User: A lone tryptophan marks this helical site on the target, a DUF2280 domain-containing protein from Sphingomonadaceae. I am starting from these sequences.

Target: MAELSNDAKLAIVQGLARFSTPAEVVVMVKDEFGIETTVQQVRTYNPDHPKFEAGEKWRTIFQAVRKAYLEDISAIPIASQAFRLNALQKNYD

Starting minibinder: SDKKQVWLILNFALKILDAVDAFKEAKKSKDKGKMKKAKKEVLKYAKKFLKEKDKLLKQAKHLSVGIKAVEILGPKVKKIEKYFKKQ

In silico complex, binder last:
Amino acid sequence: MAELSNDAKLAIVQGLARFSTPAEVVVMVKDEFGIETTVQQVRTYNPDHPKFEAGEKWRTIFQAVRKAYLEDISAIPIASQAFRLNALQKNYD
Amino acid sequence: SDKKQVWLILNFALKILDAVDAFKEAKKSKDKGKMKKAKKEVLKYAKKFLKEKDKLLKQAKHLSVGIKAVEILGPKVKKIEKYFKKQ
């Protein structure tokens, strides 16, 4: 299997940090870089997955992007705490 | 959008973190030449990161997730820079 470029790895990590599924990331990497990957390979870049093995520098990038994403969605009305609590209540009922 | 500049800055972050690891390995092996080289790399890319981050934040019209991630990494890079200036 050919080695992934740092830009492809950055794309994988950023996608996972924004809650894209591994399958969505595989498609995105193919579309943007012309590189074939697998769901299994992509999962190794997710610090929250048991198969994480990409390394601590990728965890650092992942955590920054994840924090940025969570702050971004919490700044809009549909992502506010009140909105999220109300949506959870509806699903429970 | 500022995607190209975000990716440039994130690549600087990767170079910083790689250089920090190289410094740690050189210190374990007591290789003063490699320690000095790694310190130079850390400081070089920390300066580039911080300069381009400030430029990006000054010119950005809206803060994308990528731009916010760069901003979040800023304090970590500055802490690394301060530490290595003492080494």
């Amino acid at each position: 299997m050919a080695e992934l470029s740092n830009d492809a790895k950055l794309a994988i990590v950023q996608g996972l940090a924004r809650f894209s599924t591994p399958a969505e990331v595989v498609v995105m990497v193919k579309d943007e870089f012309g590189i074939e990957t697998t769901v299994q390979q992509v999962r190794t870049y997710n610090p929250d997955h048991p198969k994480f093995e990409a390394g601590e520098k990728w965890r650092t990038i992942f955590q920054a992007v994840r924090k940025a994403y969570l702050e971004d969605i919490s700044a809009i009305p549909i992502a506010s705490q009140a909105f999220r609590l109300n949506a959870l209540q509806k699903n429970y009922d | 959008s500022d995607k190209k500049q975000v990716w440039l800055i994130l690549n600087f972050a990767l170079k910083i973190l790689d250089a920090v690891d190289a410094f740690k390995e050189a210190k374990k092996s007591k290789d003063k030449g490699k320690m000095k080289k790694a310190k130079k790399e850390v400081l070089k890319y920390a300066k580039k990161f911080l300069k381009e981050k400030d430029k990006l934040l000054k010119q950005a019209k809206h803060l994308s997730v990528g731009i916010k991630a760069v901003e979040i990494l800023g304090p970590k890079v500055k802490k690394i820079e301060k530490y290595f200036k003492k080494q």

How do they meet?

Expert: The binder's first helix lies against the target's Trp58, Leu10 and their neighbours, while its third helix covers the target's stretch from Thr60 to Asp72. All structures and outcomes here are computed, with no experimental check.

User: Is binding unaffected by leucine in place of the binder's Trp7, together with arginine in place of Ala13?

Expert: No, predicted binding drops sharply. Trp7 rests on the target's Asp7, Leu10, Ala11 and Phe33, and Ala13 grazes its Ile61. The variant has no reliable placement. Losing the ring or crowding in a charge could each be responsible.

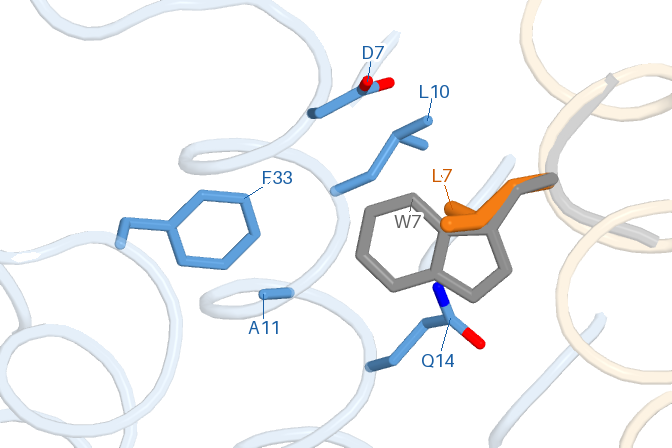
Leucine in place of Trp7, overlaid on the earlier pose near the target's Asp7, Leu10, Ala11 and Phe33, with the old side chain gray, the new orange and target residues blue. Dashes in these pictures mark polar contacts in a single prediction; only those that persist from model to model count as bonds in the text.

User: Do glutamate in place of Lys15 and serine in place of Gly66 make a weaker binder?

Expert: No, a stronger one is predicted, and this becomes the running best. Position 15, in the first helix, has no lasting target contact either way. In the third helix, Ser66 brushes the target's Gln14, a contact glycine lacks, while the binder's Lys68 leaves the target's Ala68. Serine may offer a polar contact or steady the helix, but the two substitutions cannot be separated.

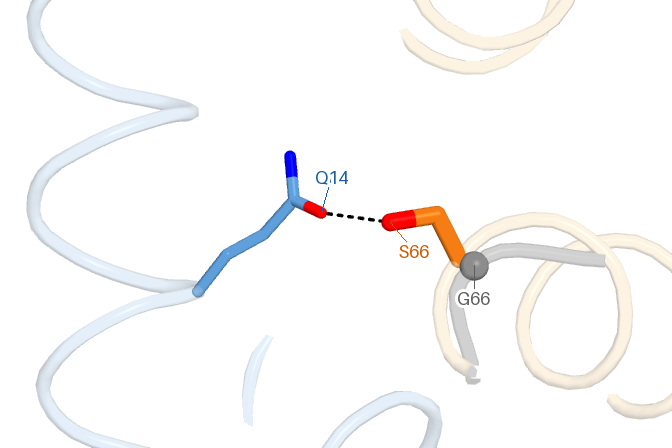
Serine in place of Gly66, beside the target's Gln14.

User: Give the expected outcome of asparagine in place of Leu17.

Expert: Binding is likely much impaired relative to the running best. Leu17, in the first helix, lies against the target's Lys57 and Thr60; asparagine keeps only Lys57. The binder's Leu14 gains contact with the target's Ile61, but that apparently cannot make up for a polar amide replacing a hydrophobic side chain.

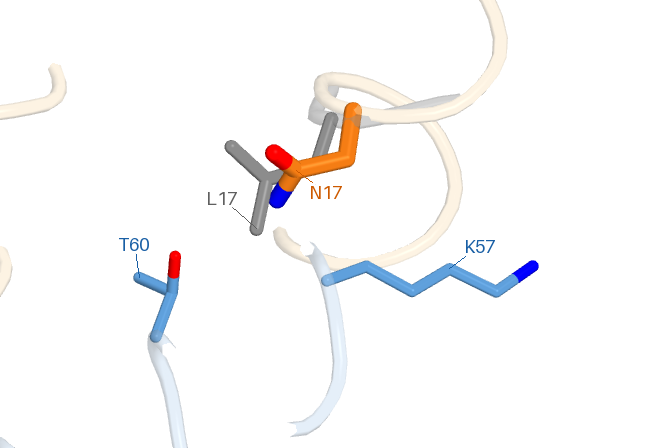
Asparagine in place of Leu17, with the target's Lys57 and Thr60.

User: I wonder whether arginine in place of Ser66, with valine in place of Lys68, weakens binding.

Expert: Yes, it is predicted to be far weaker, and no convincing complex emerges. Arginine brings bulk to where serine just reaches the target's Gln14, and valine cannot form lysine's salt bridge to the target's Asp72. Either could matter.

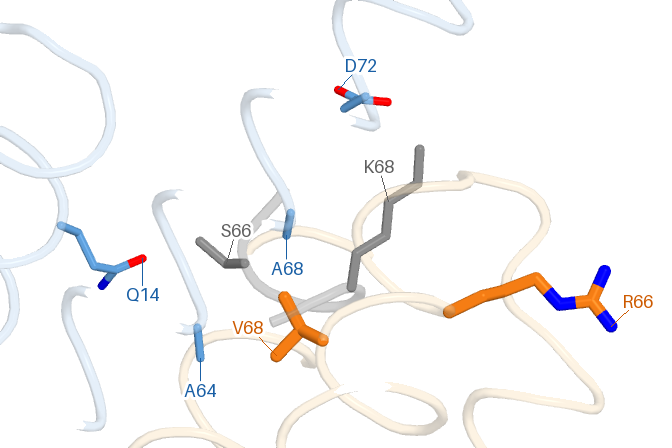
Arginine in place of Ser66 and valine in place of Lys68, near the target's Gln14, Ala68 and Asp72.

User: Would valine in place of Ile9 and glycine in place of Ala19 leave binding unaffected?

Expert: Yes, essentially unaffected in the prediction. Neither first-helix position holds a target contact before or after, which may explain why the smaller residues are tolerated. The running best stays.

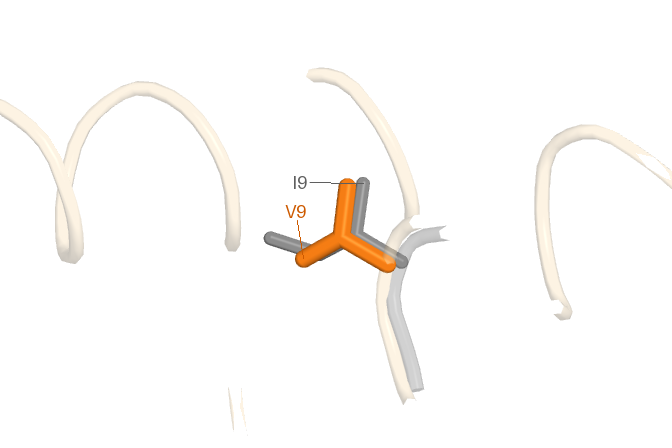
Valine in place of Ile9, with no target residue close enough to draw.

User: Do phenylalanine in place of Leu10 and isoleucine in place of Ala69 weaken the binder?

Expert: Yes, the modelled binding is far weaker. The binder's Leu10 meets the target's own Leu10, and its Ala69 sits against the target's Ala64 and Val65. With both enlarged, the binder finds no dependable position. Crowding is plausible at either spot.

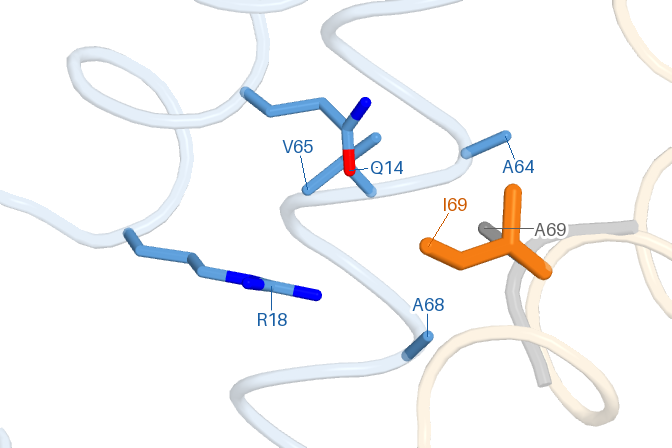
Isoleucine in place of Ala69, near the target's Ala64, Val65 and Ala68.

User: What is expected from valine in place of Leu14?

Expert: Binding is likely impaired. Leu14 reaches from the first helix to the target's Asn6, Leu10, Lys57 and Trp58, whereas valine retains only Trp58. It is still hydrophobic, but seems too short to fill the space.

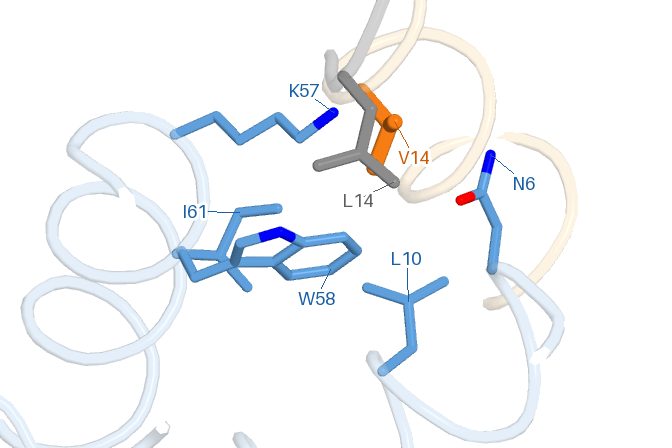
Valine in place of Leu14, among the target's Asn6, Leu10, Lys57 and Trp58.

User: Can you tell me whether tryptophan in place of Leu10 gives a weaker binder?

Expert: Yes, a far weaker one by prediction. The leucine-to-leucine contact gives way to an uncertain placement of the whole binder. This substitution comes alone, suggesting that the spot cannot accommodate so large a ring.

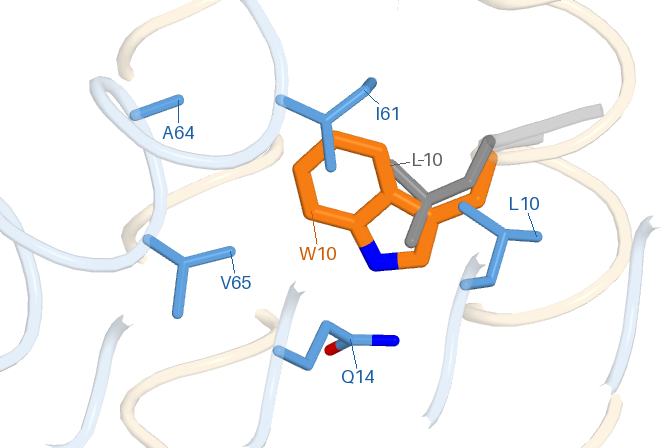
Tryptophan in place of Leu10, near the target's Leu10, Gln14 and Ile61.

User: Is it true that alanine in place of Leu14 leaves binding unaffected?

Expert: No, computed binding falls steeply, further than with valine. Leucine's close packing dwindles to faint contact with the target's Lys57, Trp58 and Ile61, presumably leaving a gap. The binder's Ser66 gains a hydrogen bond to the target's Arg18, without rescuing the variant.

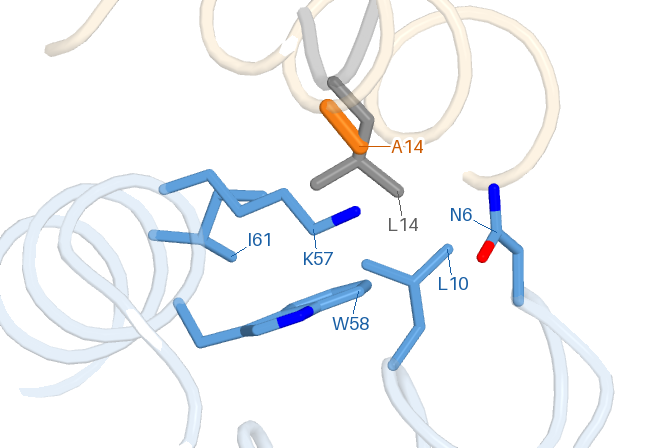
Alanine in place of Leu14, facing the target's Lys57, Trp58 and Ile61.

User: Does glutamate in place of Leu10 weaken binding?

Expert: Yes, severely, according to the prediction, and no trustworthy binding arrangement is found. Glutamate is close to leucine in size, but would press a charge against the target's hydrophobic Leu10. Taken with tryptophan, this suggests that both shape and chemistry matter here.

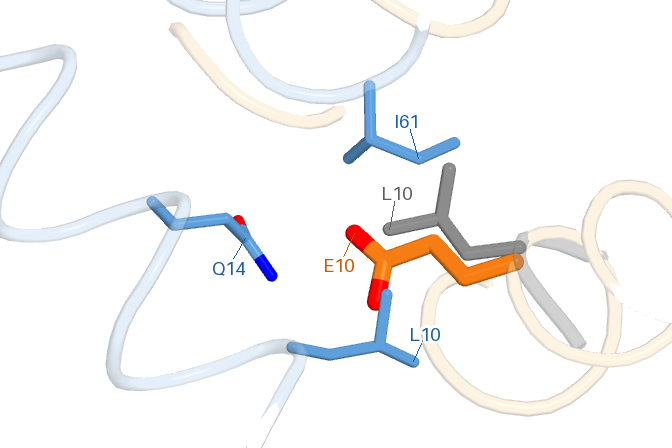
Glutamate in place of Leu10, overlaid on the earlier pose near the target's Leu10, Gln14 and Ile61.

User: How should threonine in place of Lys68 compare with the running best?

Expert: Its expected binding is weaker. Threonine touches the target's Ala68 but gives up the salt bridge to its Asp72. The charge pair appears to be worth more than that small patch of packing.

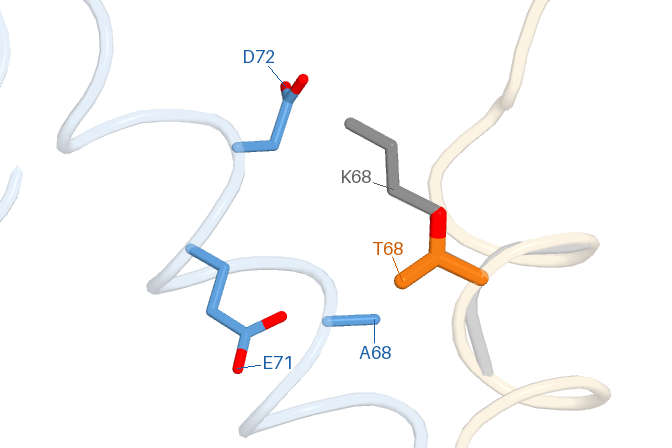
Threonine in place of Lys68, with the target's Ala68, Glu71 and Asp72.

User: I wonder whether tyrosine in place of Trp7 makes a weaker binder.

Expert: It is predicted to be stronger, in fact, and joins Glu15 and Ser66 in the new running best. Tyrosine keeps tryptophan's contacts with the target's Asp7, Leu10 and Ala11, and loses Phe33. The smaller ring may sit more comfortably, though the contacts alone do not explain the gain.

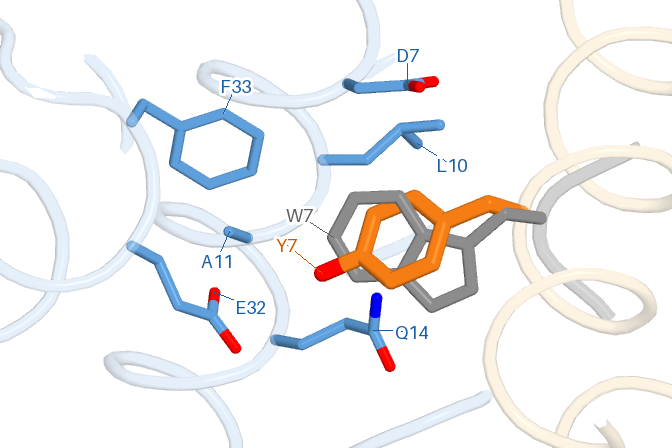
Tyrosine in place of Trp7, near the target's Asp7, Leu10, Ala11 and Phe33.

User: Would arginine in place of Lys76 leave binding as it is?

Expert: Yes, predicted binding is about the same. Both long, positive side chains lie against the target's Thr60 from the third helix. Arginine adds a hydrogen bond to it, perhaps merely replacing one to water, and is not carried forward.

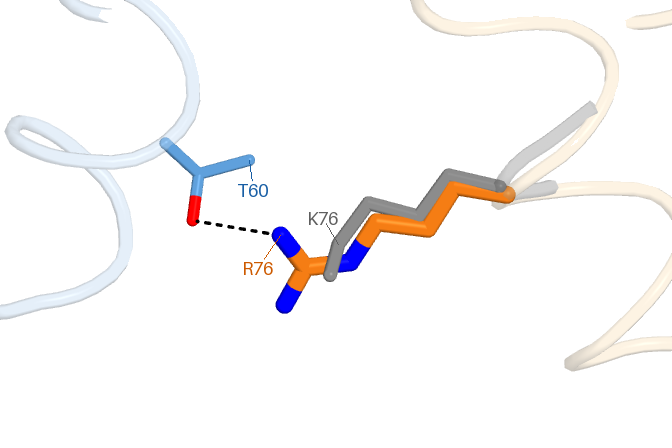
Arginine in place of Lys76, beside the target's Thr60.

User: Do alanine in place of Leu10 and phenylalanine in place of Asn11 weaken the binder?

Expert: Yes, greatly, in a prediction that settles on no clear pose. Alanine offers less surface to the target's Leu10, and phenylalanine cannot make asparagine's hydrogen bond to the target's Asp7. Their separate costs are unknown.

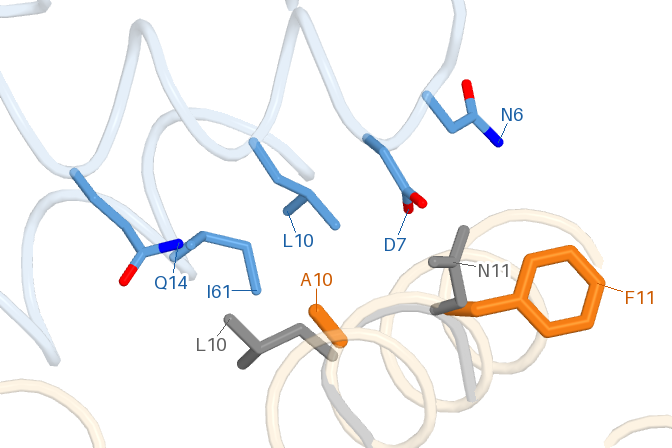
Alanine in place of Leu10 and phenylalanine in place of Asn11, overlaid on the earlier pose near the target's Asp7 and Leu10.

User: Give the expected outcome of arginine in place of Lys4.

Expert: Binding is likely comparable to the running best, which stays. This position, early in the first helix, keeps its positive charge and has no consistent target contact with either residue.

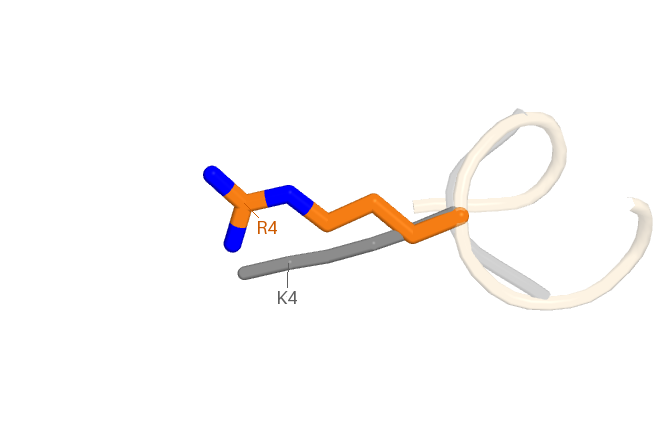
Arginine in place of Lys4, with no target residue within drawing range.

User: Can you say whether glutamate in place of Asp21 weakens binding?

Expert: It is predicted to be about equivalent, so Asp21 remains. The side chain grows by one carbon and stays acidic, and neither version engages the target steadily from this part of the first helix.

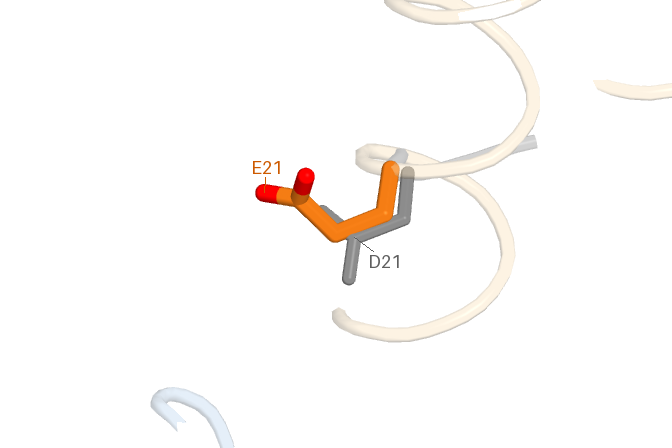
Glutamate in place of Asp21, with no target residue near enough to show.

User: Is binding unaffected by glycine in place of both Leu14 and Ser66?

Expert: No, a large drop is predicted. Gly14 only skims the target's Lys57 and Ile61, losing leucine's packing around Trp58. Ser66 hydrogen-bonds to the target's Gln14 in the running best, whereas Gly66 merely brushes Gln14 and Arg18. The binder's Lys68 regains the target's Ala68. The drop fits the trend for shorter residues at position 14, though position 66 may contribute.

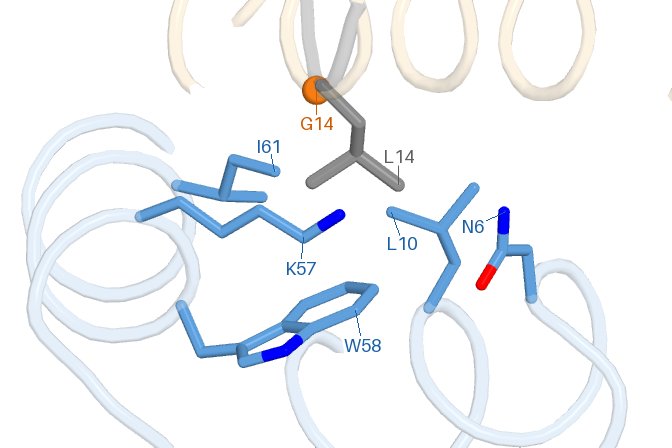
Glycine in place of Leu14, among the target's Asn6, Leu10, Lys57, Trp58 and Ile61.

User: Which design is best overall?

Expert: The one carrying Tyr7, Glu15 and Ser66. Its predicted binding is far better than the starting design's, with a confidently modelled interface.

Final sequence: SDKKQVYLILNFALEILDAVDAFKEAKKSKDKGKMKKAKKEVLKYAKKFLKEKDKLLKQAKHLSVSIKAVEILGPKVKKIEKYFKKQ

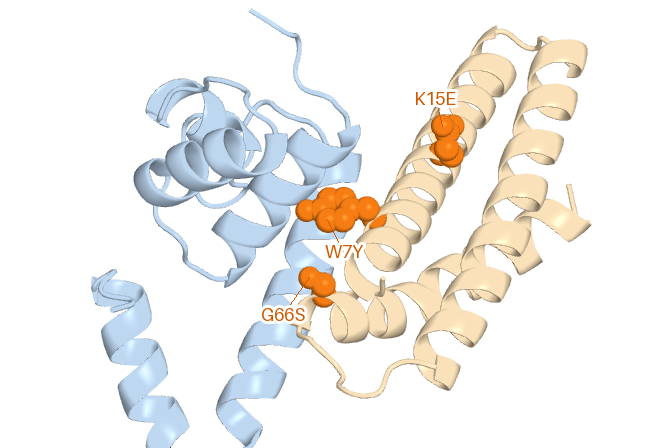
The final complex, with the target pale blue, the binder pale orange and side chains that differ from the start as orange spheres.

User: What does this target want from a binder?

Expert: The predictions favor three leucines on the binder's first helix: position 10 against the target's Leu10, position 14 reaching its Trp58, and position 17 across its Lys57 and Thr60. At position 7 they prefer tyrosine to tryptophan. On the third helix they favor lysine at 68 to pair with the target's Asp72, and accept lysine or arginine at 76. Serine at 66 suits the target's Gln14, though it is never tested alone.

The modelled interface also uses the binder's Lys3, Asn11 and Asp18 as polar partners for the target's Glu32, Asp7 and Lys57, respectively, and the binder's Val65, Ala69, Ile72 and Leu73 for packing, but none is varied on its own. The predictions argue against a bulky ring or negative charge at binder position 10, a shorter side chain at 14, a polar amide at 17 and giving up the salt bridge at 68.